# Antibody variants against Prevotellaceae ribonuclease H

The target is ribonuclease H from Prevotellaceae: MSQLVNPPTYRNDTVLPLPPEVRCPSWAVDAACSGNPGPMEYQCIDLQTGEQVFHFGPVMGTNNIGEFLAIVHALALMEKQGIKDKVIYSDSYNAILWVNKKRCKTTLVRNAGTEQLHQVIARAEHWLRTHKITTPIIKWETKKWGEIPADFGRK

Starting antibody Fv, with heavy (HC) and light (LC) chains each numbered sequentially: VH: QVQLVQSGAEVKKPGASVKVSCKASGYTFTKYNMNWVRQAPRQGLEWMGMINPKGGGTRYAQKFKDRVTMTRDTSTSTVYMELSSLRSEDTAVYYCARTMRTYMGLQGFDYWGQGTLVTVSS VL: DIVMTQTPLSLSVTPGQPASISCRSSESLLTFFGLNSLYWYLHKPGQPPQLLIYLASNRYSGVPDRFSGSGSGTDFTLKISRVEAEDVGVYYCMQKDLPPYTFGGGTKVEIK

Modelled complex:
């Protein structure tokens, strides 16, 4: 049952149907994890073109780790490609906070099965400490805009 | 038994367009990006672009951006590559190639179509 | 664009002897994850290319263990410990780090 009185107005300059409030050019990131911990994966979608820019996983992890890594992956890739005019959307408040603090505050147990992921986290934290971040990282407004386009659509 | 079956060889004149199909079977079509790679005579392999069959989003190599269009039909599990304003240098074998997907993410190309020869001549 | 340079352009190898093919990229292919986005293909006449090695050093399913990949950053090597008649063809490295994804110029391997 719909709660909307007026249907959203969509931009006409993007492949994906986006509200005009959503900034472009931009990338959206999201993670999925079956369980906590469990198989975790993340991806990045270009909101202007609909391209899947990257995907990682699944590996044993948590959703919060995936959300954090997705943002850092997008930042690192933008730096490598010389991209200065895009913003990053994430629907994870915790991940945005962790990126701003340059620290993934995970409680995931470190053992042989999670060691590789912990090494990836450490590399991401190191990257954040050694680079100046000027890219806007913006909270996706799910209540206003619906599911982030990078969503995996899991049931 | 993943299979990518391409449409047959084509002979075209300069200035024309060609549309090559690639029908996928043996896997969940929408979970894997599809790429197009060509090889001109006595040349190496050249990546042209890719399509995400979920949603239809594309990325094209800059060289082809103004002349290539990639589409898909999820009901037939088929991708298409259309190259317009053909020139003699577009004579090549055109391959579709599936992006390998592992638990470590997106990888190289694991399955390739048999190739489609497109000949552009006056 | 990332330029991929292969050497040698061709190899003529006595059956049972080793072969080594070099691939150099104009930019580092090492991601901050510690993975190299570098792939090796064999292109036999009349067949599509086939994947041999993914992420610089992992053999693809069904690839004989006489094939091995190594290297990191900008310098990569494919080794065949004992070349067999079925190994004849053109070997390509490919980077899939930054679009456009680019291939090396190829190394033709022949039996003497």
């Amino acid at each position: 049952m719909s709660q909307l009185v007026n249907p959203p107005t969509y931009r006409n300059d993007t492949v994906l149907p986006l509200p005009p409030e959503v900034r472009c050019p931009s990338w959206a990131v999201d993670a999925a994890c079956s369980g906590n911990p469990g198989p975790m994966e993340y991806q990045c979608i270009d909101l202007q073109t609909g391209e899947q820019v990257f995907h990682f996983g699944p590996v044993m992890g948590t959703n919060n780790i995936g959300e954090f890594l997705a943002i850092v992956h997008a930042l690192a890739l933008m730096e490598k490609q010389g991209i200065k005019d895009k913003v990053i959307y994430s629907d994870s408040y915790n991940a945005i906070l962790w990126v701003n603090k340059k620290r993934c505050k995970t409680t995931l147990v470190r053992n042989a099965g999670t060691e590789q992921l912990h090494q990836v986290i450490a590399r991401a934290e190191h990257w954040l400490r050694t680079h100046k971040i000027t890219t806007p990282i913006i909270k996706w407004e799910t209540k206003k805009w619906g599911e982030i386009p990078a969503d995996f659509g899991r049931k | 038994q993943v299979q990518l079956v391409q449409s047959g060889a084509e002979v075209k004149k300069p200035g024309a367009s060609v549309k090559v199909s690639c029908k996928a079977s043996g896997y969940t079509f929408t979970k894997y990006n599809m790429n197009w790679v060509r090889q001109a005579p006595r040349q190496g392999l050249e990546w042209m672009g890719m399509i995400n069959p979920k949603g239809g989003g594309t990325r094209y190599a800059q060289k082809f951006k103004d002349r290539v269009t990639m589409t898909r039909d999820t009901s037939t599990s088929t991708v298409y590559m259309e190259l317009s304003s053909l020139r003699s240098e577009d004579t090549a074998v055109y391959y579709c190639a599936r992006t390998m997907r592992t638990y470590m993410g997106l990888q190289g190309f694991d399955y390739w179509g048999q190739g489609t020869l497109v000949t552009v001549s006056s | 664009d990332i330029v991929m340079t292969q050497t040698p352009l061709s190899l003529s190898v006595t059956p049972g002897q080793p072969a080594s093919i070099s691939c150099r990229s104009s930019e580092s292919l090492l991601t901050f994850f510690g993975l190299n986005s570098l792939y090796w293909y064999l292109h036999k006449p009349g067949q599509p290319p086939q994947l041999l090695i993914y992420l610089a050093s992992n053999r693809y399913s069904g690839v004989p263990d006489r094939f091995s990949g190594s290297g990191s950053g900008t310098d990569f090597t494919l080794k065949i410990s004992r070349v067999e008649a079925e190994d004849v063809g053109v070997y390509y490295c490919m980077q899939k780090d930054l679009p456009p994804y680019t291939f090396g110029g190829g190394t033709k391997v022949e039996i003497k």

Every structure and binding outcome here comes from computation, not measurement.

## HC G55L

HC Gly55, in CDR-H2, has no stable contact with the target. What does G55L do?

Predicted affinity rises sharply, making this the best design so far. The leucine nestles against target Leu16 and Ile45, probably burying a hydrophobic patch that glycine left open. Elsewhere, HC Asn52 meets target Gln52 and HC Tyr103 hydrogen-bonds to target Gln116, while HC Leu106 leaves target His55.

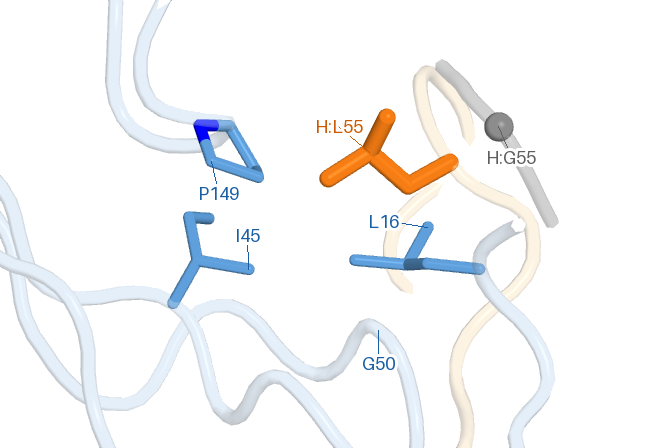
HC G55L beside target Leu16 and Ile45, with the old residue gray, the new one orange and the target's residues blue. Here and below, any dashes link polar atoms that lie close in one sampled model; only those that persist from model to model count as bonds in the text.

## HC G57S

HC Gly57, also in CDR-H2, grazes target Thr49, Gly50 and Glu51. How does G57S fare?

Predicted affinity falls steeply, so glycine stays. The variant has no reliable modelled pose, but a side chain here may crowd the target loop or distort CDR-H2.

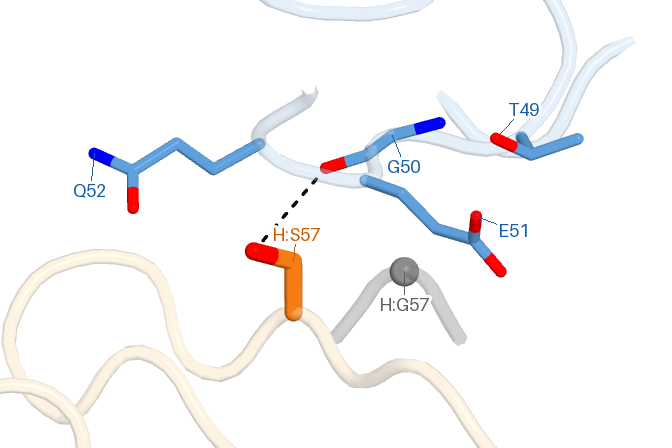
HC G57S near target Thr49, Gly50 and Glu51.

## LC F33W

In CDR-L1, LC Phe33 rests against target Phe56, His73 and Val120, and its backbone hydrogen-bonds to target Arg123. What follows from F33W?

Predicted affinity holds about level, and phenylalanine is kept. Tryptophan retains only the His73 and Val120 contacts, and HC Asn52 parts from target Gln52. The larger ring may compensate for what is lost.

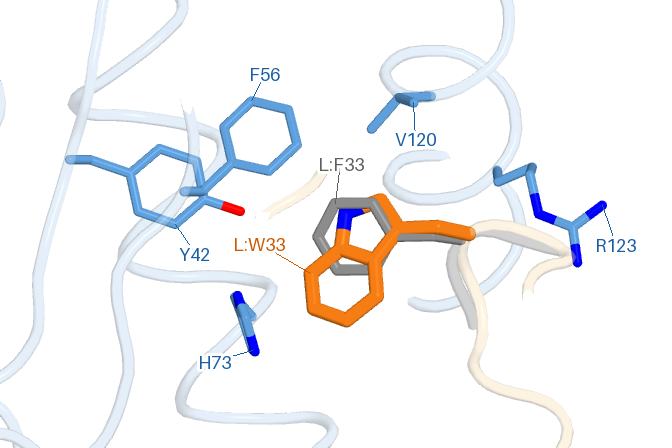
LC F33W among target Phe56, His73, Val120 and Arg123.

## HC L55Y

What happens when L55Y replaces the HC leucine lying against target Leu16 and Ile45?

There is little change in predicted affinity, so leucine remains. Tyrosine covers the same residues, reaches target Gly50 and Pro149, and hydrogen-bonds to the Pro149 backbone. Covering the hydrophobic patch seems to matter more than these additions.

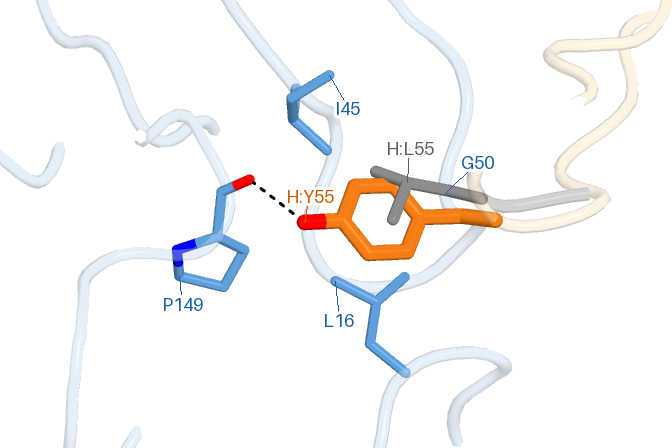
HC L55Y with target Leu16, Ile45, Gly50 and Pro149.

## HC Y103P

HC Tyr103, in CDR-H3, touches target Val59 and Gln116, hydrogen-bonding to the latter. What is the effect of Y103P?

Predicted affinity rises, and the mutation joins HC G55L in the best design so far. Proline sits against target Gly57, and their backbones share a hydrogen bond, while LC Asp97 loses its close packing with target Lys80. The rigid ring may hold CDR-H3 in a shape suited to this backbone pairing.

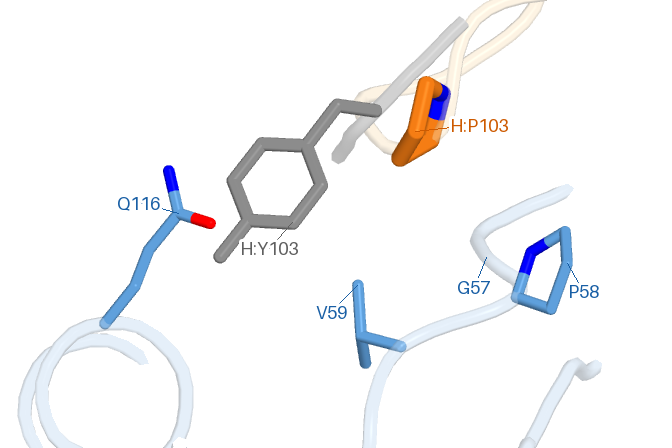
HC Y103P beside target Gly57, Pro58, Val59 and Gln116.

## HC L55R

HC Leu55 still contacts target Leu16 and Ile45. Where does L55R lead?

It brings a large fall in predicted affinity and is dropped. No dependable pose emerges. A charged group probably suits this hydrophobic patch poorly, whereas leucine and tyrosine both offer it nonpolar surface.

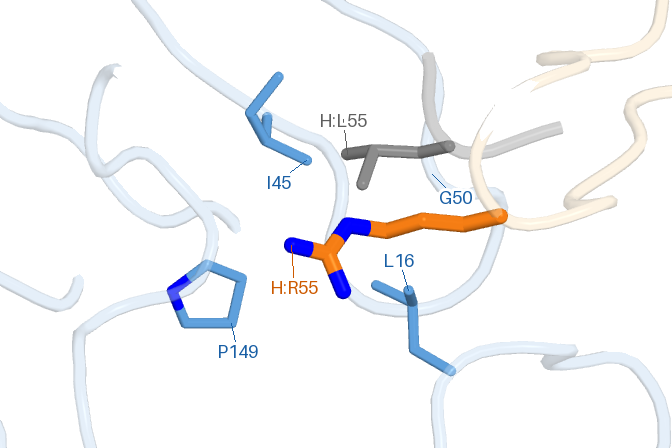
HC L55R near target Leu16 and Ile45.

## HC N52L and HC L55R

In CDR-H2, HC Asn52 hydrogen-bonds to the backbone of target Gly50, while HC Leu55 covers target Leu16 and Ile45. What do N52L and L55R do together?

Predicted affinity falls far below that of the best design so far, and neither mutation is kept. The binder cannot be placed with confidence. Leucine's side chain cannot replace asparagine's hydrogen bond, but L55R causes a large fall alone, so the effect of N52L is unknown.

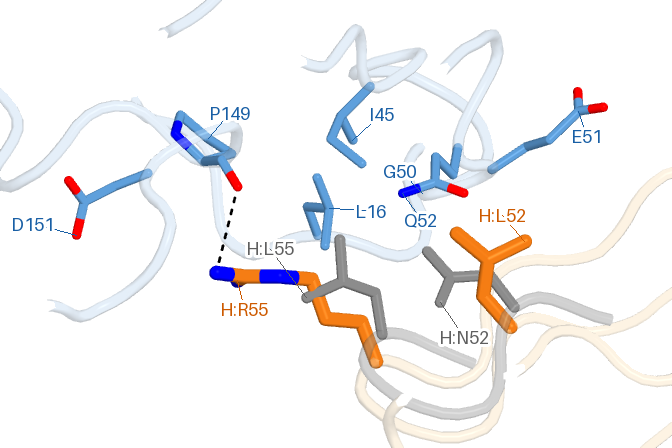
HC N52L and L55R with target Leu16, Ile45, Gly50 and Gln52.

## HC R101S and LC L98Q

HC Arg101, in CDR-H3, forms a salt bridge with target Glu41 and both touches and hydrogen-bonds to target His55. LC Leu98, in CDR-L3, leans on target Gln81. How does the pair R101S and L98Q compare?

Predicted affinity falls, so both old residues stay. Serine only brushes target Gly57, and glutamine hardly reaches Gln81. HC Asn33 gains contact with target Gln52, and HC Lys54 bonds to the backbone of target Asp151. These gains apparently do not cover the losses, though neither mutation can be singled out.

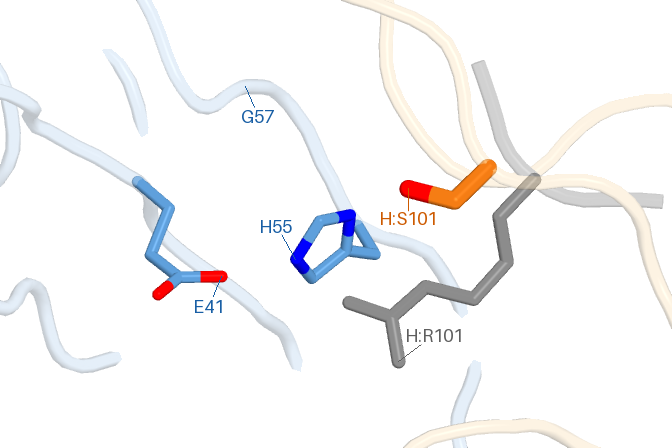
HC R101S beside target Glu41, His55 and Gly57.

## HC R59Y

HC Arg59, in CDR-H2, lies along target Glu51 and forms a salt bridge with it. What does R59Y bring?

Predicted affinity is about the same, and arginine is retained. Tyrosine still rests on Glu51 without the charge pairing, and HC Arg101 loses its bridge to target Glu41. This suggests that neither salt bridge is essential.

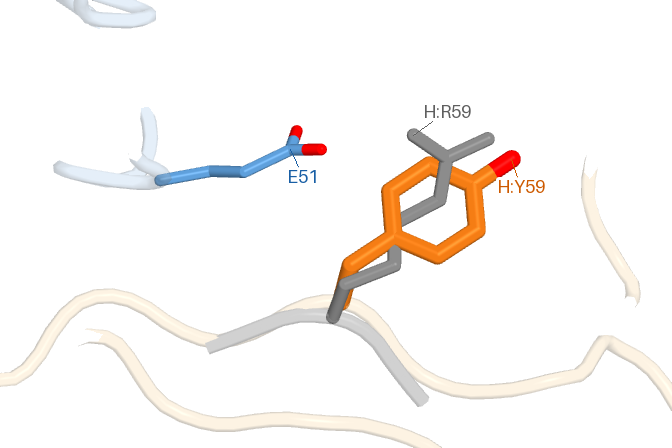
HC R59Y next to target Glu51.

## HC G57S with Pro103 in place

HC Gly57 still skims target Thr49, Gly50 and Glu51. What does G57S do in the design carrying HC Pro103?

Again predicted affinity falls sharply, and glycine stays. This time serine is modelled touching target Val15 and Gly50 and bonding to the Thr49 backbone, while HC Asn33 loses a hydrogen bond to target Gln52. These contacts do not readily explain so large a fall; the loop may need glycine's backbone freedom.

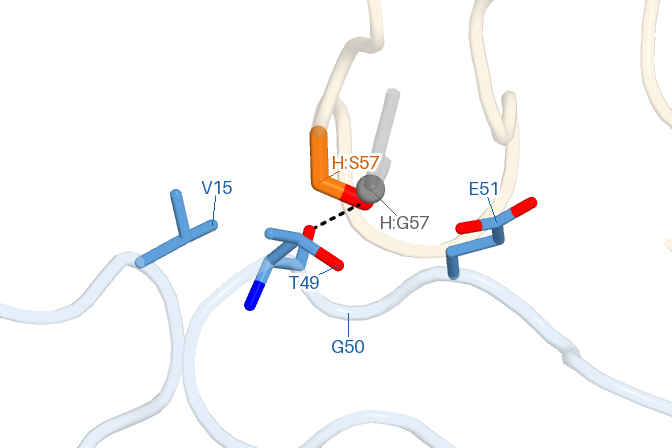
HC G57S with target Val15, Thr49, Gly50 and Glu51.

## HC G57E

What about G57E, at that same HC glycine bordering target Thr49, Gly50 and Glu51?

The result is a steep fall in predicted affinity, and the variant is set aside. It yields no trustworthy pose. Repulsion from Glu51 could contribute, but neutral serine also fares badly, pointing to the loss of glycine itself.

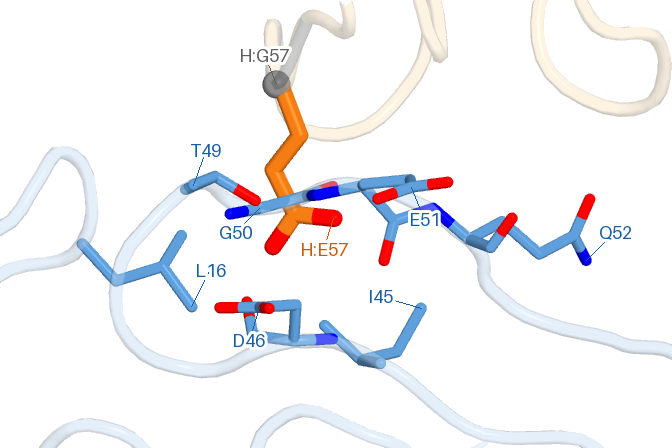
HC G57E, laid onto the earlier design's pose, near target Thr49, Gly50 and Glu51.

## HC N33Q and LC F33H

HC Asn33, in CDR-H1, hydrogen-bonds to target Gln52, and LC Phe33 contacts target Phe56, His73 and Val120. What comes of combining HC N33Q with LC F33H?

Predicted affinity rises, and both enter the best design so far. Glutamine bonds to the Gln52 backbone. Histidine gives up His73 but keeps Phe56 and Val120 and adds a hydrogen bond to target Tyr42. A polar ring may suit this partly polar site, or glutamine's longer reach may help; their contributions cannot be separated.

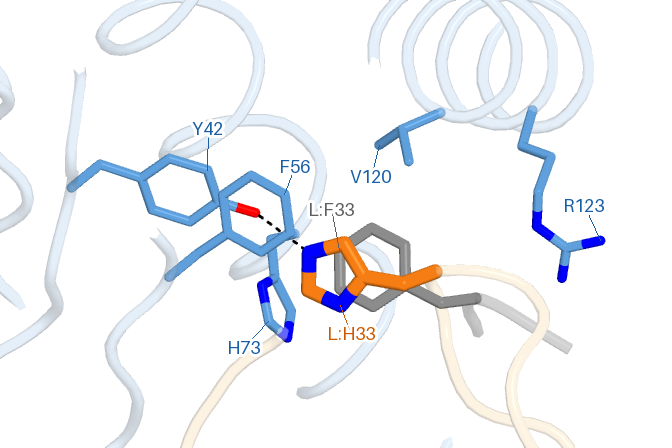
LC F33H among target Tyr42, Phe56, His73 and Val120.

## HC P103L and LC H33F

HC Pro103 pairs backbones with target Gly57, while LC His33 bonds to target Tyr42 and touches target Phe56 and Val120. How does a variant with P103L and H33F do?

Its predicted affinity falls, so proline and histidine remain. Leucine preserves the backbone pairing and reaches target Val59. Phenylalanine regains target His73 and a backbone hydrogen bond to target Arg123, but lacks the Tyr42 bond. That loss, a looser CDR-H3, or both could be responsible.

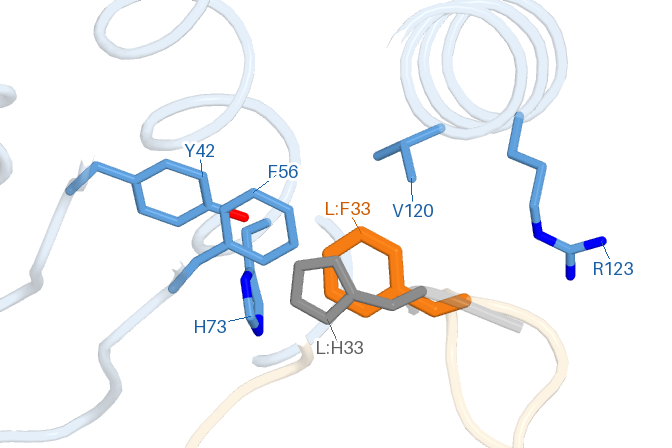
LC H33F with target Tyr42, Phe56, His73 and Arg123.

## HC Q33Y and LC S28A

HC Gln33 bonds to the backbone of target Gln52, and LC Ser28, in CDR-L1, lightly touches target Lys80. What happens with Q33Y and S28A?

Predicted affinity falls a long way, and neither is carried forward. Tyrosine keeps the backbone bond and presses against target Glu51 and Gln52, while alanine makes no lasting contact. The contacts leave the size of the fall unexplained: the bulky ring may strain the fit, or serine may help shape CDR-L1.

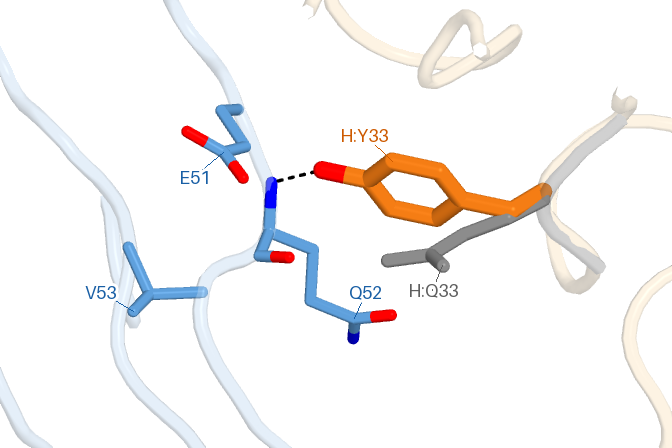
HC Q33Y beside target Glu51, Gln52 and Val53.

## HC N33Q, G55L and Y103P with LC F33H

The best design overall carries these four mutations, with a confidently modelled interface and predicted affinity far above the start.

Its sequence is: VH: QVQLVQSGAEVKKPGASVKVSCKASGYTFTKYQMNWVRQAPRQGLEWMGMINPKLGGTRYAQKFKDRVTMTRDTSTSTVYMELSSLRSEDTAVYYCARTMRTPMGLQGFDYWGQGTLVTVSS VL: DIVMTQTPLSLSVTPGQPASISCRSSESLLTFHGLNSLYWYLHKPGQPPQLLIYLASNRYSGVPDRFSGSGSGTDFTLKISRVEAEDVGVYYCMQKDLPPYTFGGGTKVEIK

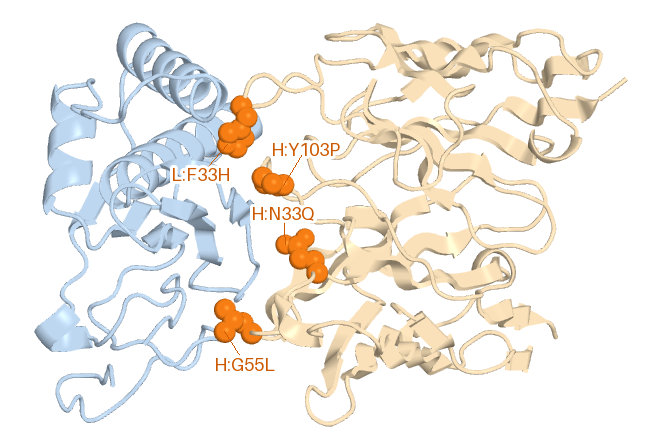
The whole final complex, with the target pale blue, the binder pale orange and side chains that differ from the start as orange spheres.

What does this target want from a binder?

The predictions most clearly favor a sizeable uncharged side chain, leucine or tyrosine, at HC 55 over target Leu16 and Ile45, together with glycine at HC 57. They also favor proline at HC 103, pairing backbones with target Gly57. HC Gln33 and LC His33 are favored as a pair, offering hydrogen bonds to target Gln52 and Tyr42.

The modelled interface also rests on residues never varied here. LC Phe32 lies on target helix residues Val72, His73, Ala76 and Ala124, HC Met104 and Leu106 cover the target strand from Phe54 to Phe56, and LC Asp97 pairs with target Lys80. HC 59 accepts arginine or tyrosine against target Glu51.

The predictions disfavor arginine at HC 55 and serine or glutamate at HC 57. They also disfavor, as pairs, HC R101S with LC L98Q, HC P103L with LC H33F, and HC Q33Y with LC S28A. Extra contacts alone do not reliably raise predicted affinity; matching the local chemistry and preserving loop shape appear to matter more.